# Fitting a minibinder to the ribonuclease P protein component

How can a small helical protein grip a surface that mixes positive charge with oily patches? At this site on the ribonuclease P protein component from Chloroflexota, lysines and arginines lie beside strands bearing nonpolar side chains. A binder has to cover the nonpolar surface while leaving charged groups with partners or water.

Target sequence: MLRLTSAADFERVQREGRSHAHPLVVLIACRRSAGPREQDVPAFGPPTRCGFAAGKSVGTAVARNRAKRLLREAVRKRAPQLASGWDLIFIARAPLAKVKLGQAQQAVDNLLRRTNVVSSDETGRTDRL

Starting minibinder, 78 residues: NGPTPEDEEEERMVEQIALGMVLRAQEDARNGKATKREVLSMKSILRDTLAEEYFRKLLPMINAVVAEVERAQAAAAQ

This is the structural model for those sequences.
Amino acid sequence: MLRLTSAADFERVQREGRSHAHPLVVLIACRRSAGPREQDVPAFGPPTRCGFAAGKSVGTAVARNRAKRLLREAVRKRAPQLASGWDLIFIARAPLAKVKLGQAQQAVDNLLRRTNVVSSDETGRTDRL
Amino acid sequence: NGPTPEDEEEERMVEQIALGMVLRAQEDARNGKATKREVLSMKSILRDTLAEEYFRKLLPMINAVVAEVERAQAAAAQ
Repeated sequence: MLRLTSAADFERVQREGRSHAHPLVVLIACRRSAGPREQDVPAFGPPTRCGFAAGKSVGTAVARNRAKRLLREAVRKRAPQLASGWDLIFIARAPLAKVKLGQAQQAVDNLLRRTNVVSSDETGRTDRL
Repeated sequence: NGPTPEDEEEERMVEQIALGMVLRAQEDARNGKATKREVLSMKSILRDTLAEEYFRKLLPMINAVVAEVERAQAAAAQ
């Protein structure tokens, strides 16, 4: 799973992307285009990159690091199903500080389906968007 | 265990993302592309996402966007 880490990339994603909310997490999703410098991009498009953030609303540094770890783990488990060509930012909302991985996983899955960031294959459920 | 330089940089990135959401909503409202529901949803998201001090700094701008959408809806209903 590639990481999105630079301030410039975050600025572009917030400017061009769309926000999608779940009670536990916000997803900012932005299509990546193959720029001139990415002319060697594989035929299936540039790889999707993921960023994770937890602001002071989540709590202490320990709580923020835990929240980010929950989000990273939940997204990592879906990485094989992520479509290429996206820049994604997952931002913890304050309630995420109090949940377990199962709840974080459900939140991530909900957002990924609503944004069509995951492939529609056998991993889909009856409540697909 | 305390905030690191990386933690402070991340907080600024969250603040930048939040400001960008407000500026986009402002532009959408000016262009007639925003709904009251969308702007209120953004307000709720930012209340849960930002430190209270920074949310309070953005709140006047957020409320101005809500008022602009309400005014546009009132004008359209005449």

All structures here are computed, and every verdict on binding is a prediction drawn from them, not a measurement. Each round makes one mutation in the binder and compares it with the reference, the best design so far.

## Round 1: E8→V

Binder E8, in the first helix, has no lasting contact with the target. What happens when it becomes valine?

Prediction: The variant ranks about level with the start, which stays the reference. V8 finds no steady partner either, although binder T49 now rests against target R93. Position 8 seems to contribute little to the interface.

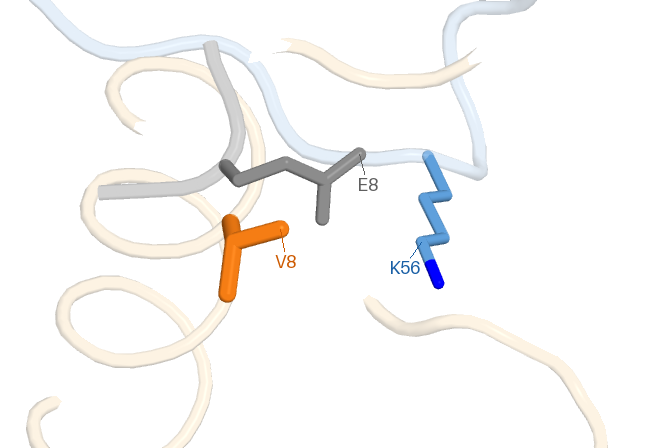
E8→V near target K56, with the old side chain gray, the new one orange and target residues blue. Dashes in these pictures mark polar contacts in a single prediction; the description keeps to bonds found in a majority of the models.

## Round 2: R24→Y

Further along that helix, binder R24 hydrogen-bonds to the backbone of target Q14, R15 and G17. How does tyrosine fare in its place?

Prediction: Predicted affinity falls, and arginine stays. Y24 lies against target R18 and hydrogen-bonds to it, but the backbone bonds are gone. A rigid ring probably cannot reach those carbonyls as a flexible side chain can.

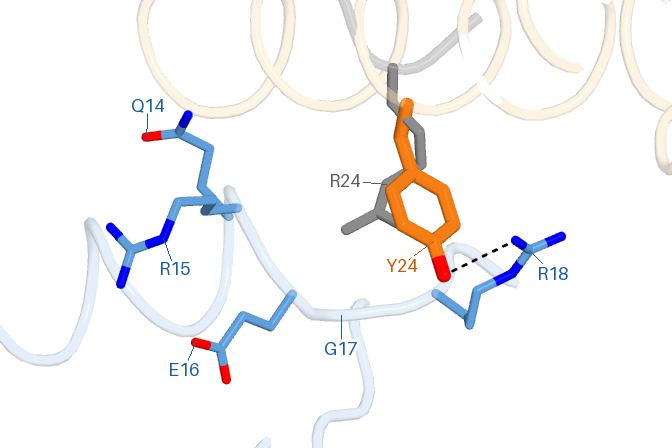
R24→Y with the target stretch from Q14 to R18.

## Round 3: N1→L

N1, in the binder's opening loop, only grazes target A61 and V62. Does leucine make a difference here?

Prediction: Modelled binding is essentially unchanged, so the mutation is set aside. L1 makes no stable contact. Elsewhere, binder R24 loses its bond to the target Q14 backbone and binder A51 leaves target K56, at no evident cost.

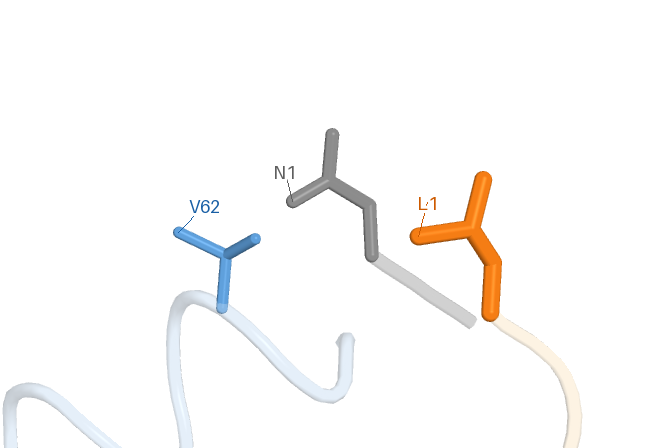
N1→L near target V62.

## Round 4: R24→W

What if binder R24, with its hydrogen bonds to the backbone of target Q14, R15 and G17, becomes tryptophan?

Prediction: This variant comes out behind and is dropped. Its modelled placement on the target is too uncertain for contacts to be described. Taken with tyrosine, it suggests that bulky aromatic rings suit this position poorly.

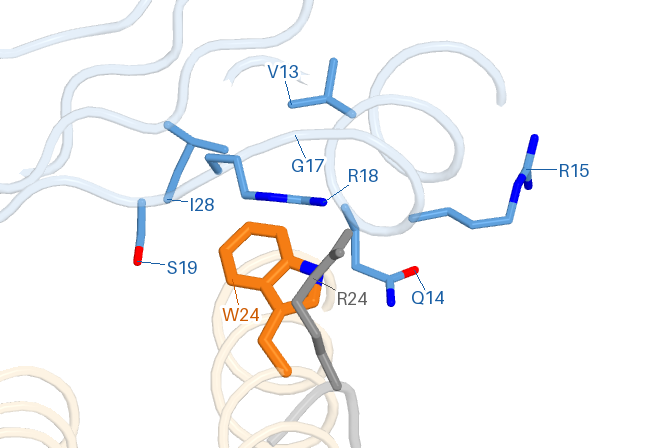
R24→W with target residues including Q14, R15, G17 and R18.

## Round 5: R24→K

Lysine is positive like arginine but has a smaller tip. Can it stand in for binder R24 against the backbone of target Q14, R15 and G17?

Prediction: The two are roughly tied, and the reference keeps arginine. K24 retains the bond to G17 alone, while binder T49 gains contact with target R93. A long, flexible, positive hydrogen-bond donor appears to supply what the aromatic rings lack.

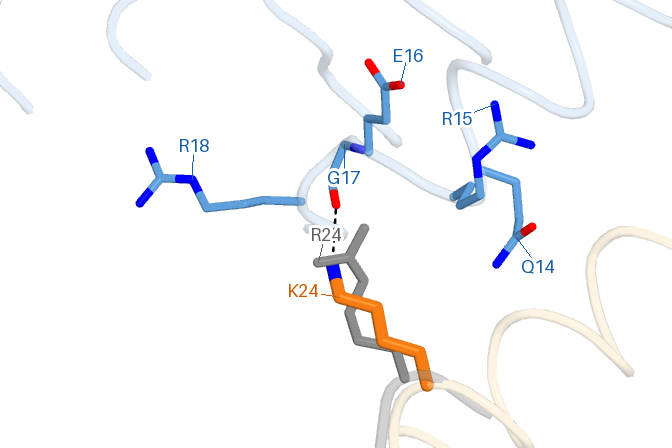
R24→K beside target Q14 through R18.

## Round 6: G20→Q

Binder G20, in the first helix, makes only glancing contact with target Q14. What does a glutamine side chain do here?

Prediction: Computed affinity holds steady, and glycine remains. Q20 still only brushes Q14, and binder R24 loses its bond to that residue's backbone. The added atoms apparently fit without finding anything to grip.

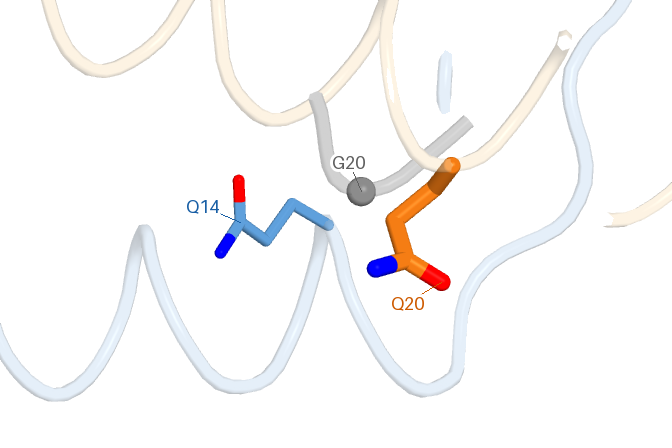
G20→Q next to target Q14.

## Round 7: I17→L

From the middle of the first helix, binder I17 presses against target Q14, I89 and I91. Does it matter if its isomer, leucine, takes over?

Prediction: Predicted affinity rises, and the L17 design becomes the reference. Leucine keeps those partners and also reaches target I28, although binder R24 loses its bond to the Q14 backbone. Branching farther from the main chain probably fits the isoleucines of the target's strands better, and leucine also tends to favor helices.

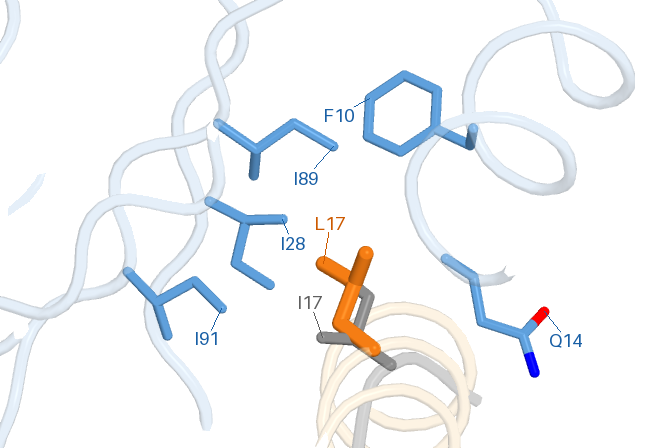
I17→L among target F10, Q14, I28, I89 and I91.

## Round 8: L50→Y

Binder L50 sits in a loop after the second helix, just skimming target S57. How does the larger tyrosine compare?

Prediction: It comes out behind, so leucine stays. Y50 only grazes target S57 and I91. Binder V14 gains contact with target G55, and binder T49 with target R93, but binder D48 loses its backbone hydrogen bonds to target S57 and A94 and its packing against R93. The ring may shift this segment out of a better arrangement.

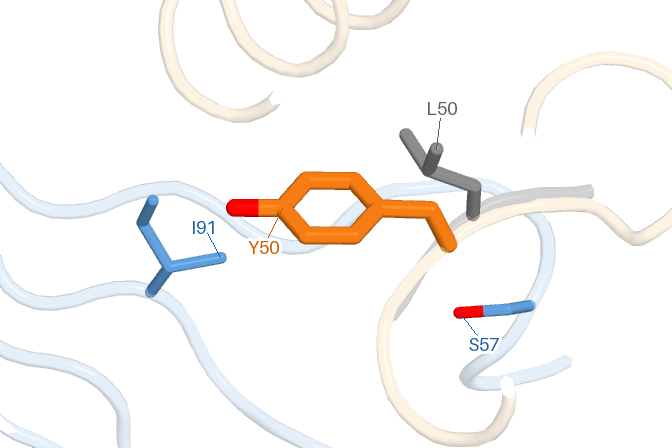
L50→Y with target S57 and I91.

## Round 9: Q16→R

Binder Q16, in the first helix, lies against target Q14 and hydrogen-bonds to it through both backbone and side chain. What follows from a switch to arginine?

Prediction: The variant moves ahead, and R16 joins L17 in the reference. Yet arginine makes only faint contact with Q14, and the hydrogen bonds disappear. The contacts do not explain this gain.

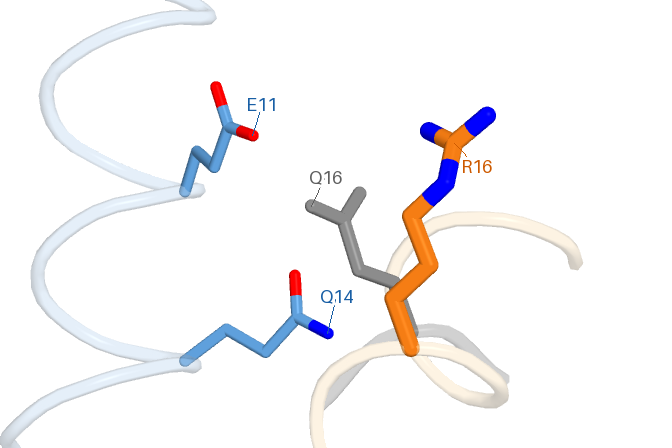
Q16→R near target E11 and Q14.

## Round 10: M13→E

One helical turn earlier, binder M13 rests on the ring of target F10. What is the effect of glutamate there?

Prediction: Expected affinity falls, and methionine is retained. E13 still touches F10, so the likely cause is chemical: a carboxylate gives up some of its water beside a nonpolar ring and receives little in return.

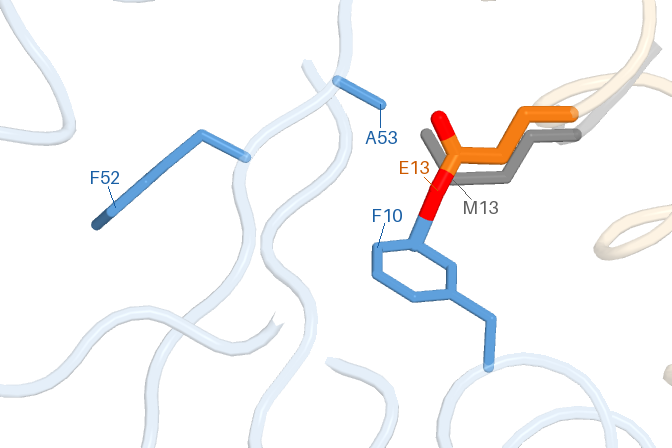
M13→E with target F10, F52 and A53.

## Round 11: T49→I

Binder T49, in the second helix, hydrogen-bonds through its backbone to target S57. Does isoleucine, similarly branched but nonpolar, alter the ranking?

Prediction: There is no appreciable change, and threonine stays. I49 keeps the backbone bond and adds packing against target I91 and R93, while binder M21 loses touch with target V26. The gain and loss may offset each other.

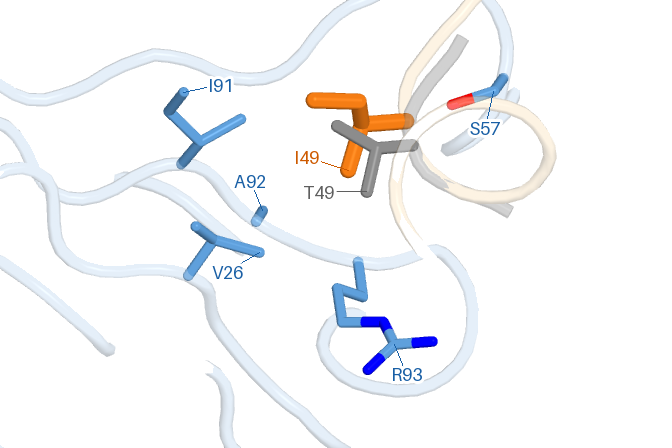
T49→I with target V26, S57, I91, A92 and R93.

## Round 12: I45→A

Also in the second helix, binder I45 contacts target A21 and R93 in the current reference. What happens when it is trimmed to alanine?

Prediction: Alanine comes out ahead and is carried forward with R16 and L17. A45 gives up A21 but stays against R93, and the backbone of binder S44 now hydrogen-bonds to that arginine. A smaller side chain may let the helix settle more comfortably, and alanine's preference for helices could also help.

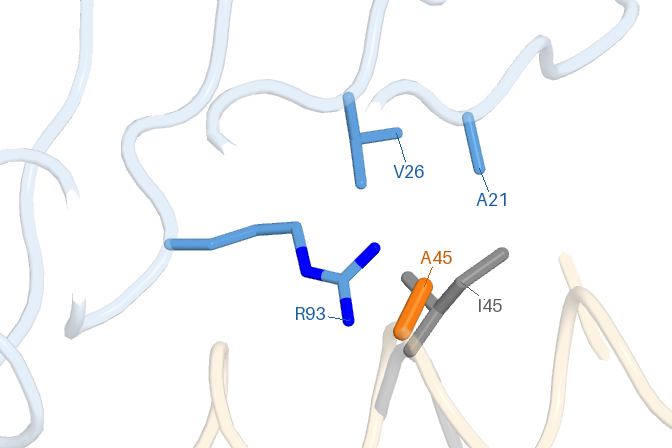
I45→A beside target A21, V26 and R93.

## Round 13: T49→I

With alanine now a turn away, binder T49 still bonds through its backbone to target S57. Does isoleucine behave differently in this setting?

Prediction: Once again the result is about even, and the reference stands. I49 keeps the bond and meets target I91 and R93, while binder S44 gains a further hydrogen bond to R93. Extra contacts need not raise predicted affinity.

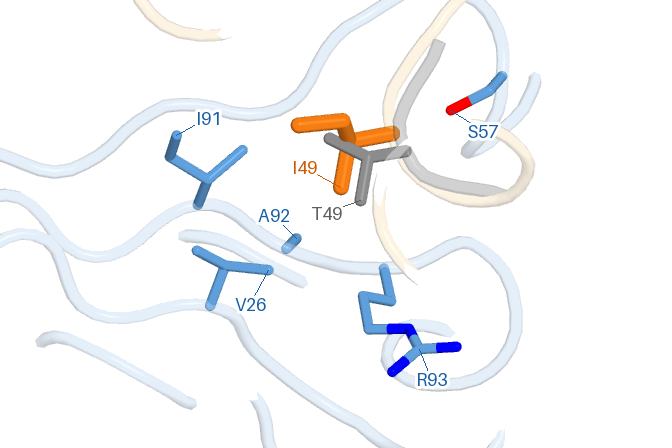
T49→I near target S57, I91 and R93.

## Round 14: T49→A

What if binder T49, whose backbone bonds to target S57, shrinks to alanine instead?

Prediction: Modelled affinity hardly moves, and the mutation is not kept. The S57 bond persists, binder S44 adds a hydrogen bond to target R93, and binder R12 is no longer close to the like charge of target K56. Position 49 probably tolerates these different side chains because its key contact uses the backbone.

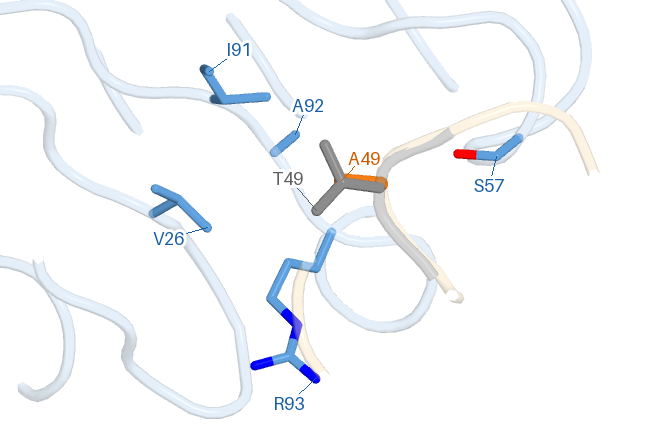
T49→A near target S57, I91 and R93.

## Round 15: D48→G

Binder D48, in the second helix, lies against target R93 and forms a salt bridge with it, while its backbone hydrogen-bonds to target S57 and A94. How does glycine fare?

Prediction: Predicted affinity falls, leaving aspartate in place. G48 keeps only the A94 bond. Binder V14 and T49 gain contact with target I91, binder A45 trades packing against R93 for a backbone hydrogen bond, and binder R12 parts from target K56. These shifts apparently cannot replace the salt bridge and S57 bond, and glycine may also loosen the helix.

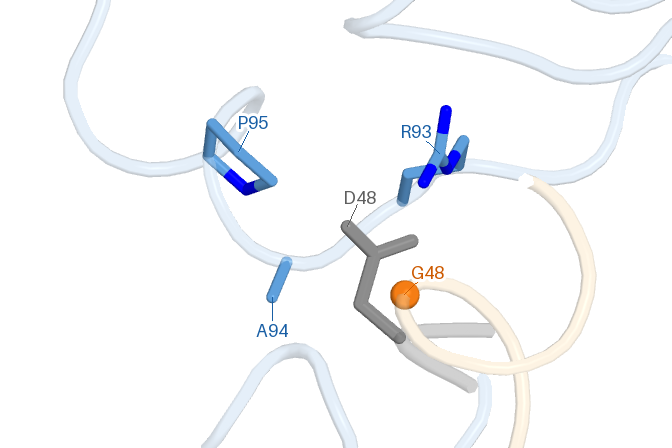
D48→G with target R93, A94 and P95.

## Round 16: A51→G

Binder A51, in the loop beyond the second helix, lightly brushes target S57. Does removing its methyl group matter?

Prediction: The designs rank about equally, and alanine is kept. G51 has no persistent target contact, suggesting that the methyl group adds little.

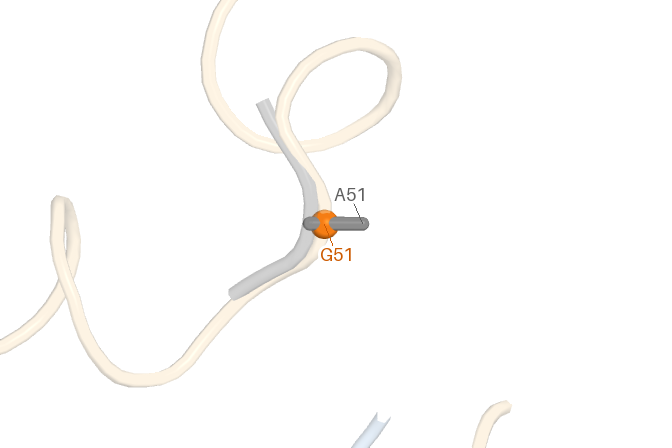
A51→G, with no target residue close enough to be drawn.

## What does this target want from a binder?

The best design overall carries Q16→R/I17→L/I45→A and comes out far ahead of the start in the prediction, with a confidently modelled interface.

Final sequence: NGPTPEDEEEERMVERLALGMVLRAQEDARNGKATKREVLSMKSALRDTLAEEYFRKLLPMINAVVAEVERAQAAAAQ

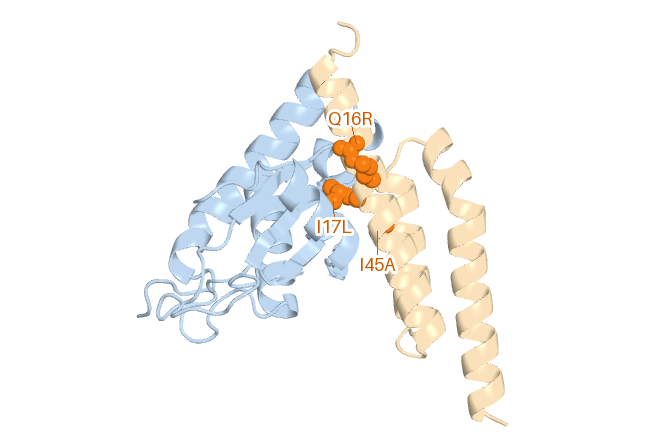
The final complex, with the target pale blue, the binder pale orange and side chains that differ from the start as orange spheres.

The predictions favor a nonpolar center on the binder's first helix: M13 against target F10, L17 against target I28, I89 and I91, and M21 against target V26 and I28. Shape appears to count, since leucine outranks isoleucine at position 17.

Around that center, acidic binder residues meet the target's positive charges: D7 pairs with R64, E10 with K68, D28 with R18 and D48 with R93. Of these, only D48 is tested by mutation. Hydrogen bonds also link binder E10 and E11 to the backbone of target A54 and K56, and the backbone of binder S44, D48 and T49 to the patch formed by target S57, R93 and A94.

Elsewhere on the binder, the predictions favor arginine or lysine at 24, alanine over isoleucine at 45 and, for unclear reasons, arginine over glutamine at 16. They are indifferent to the mutations tried at 1, 8, 20, 49 and 51. They argue against aromatic rings at 24, tyrosine at 50, glycine at 48 and a negative charge at 13, even on a target so rich in positive residues.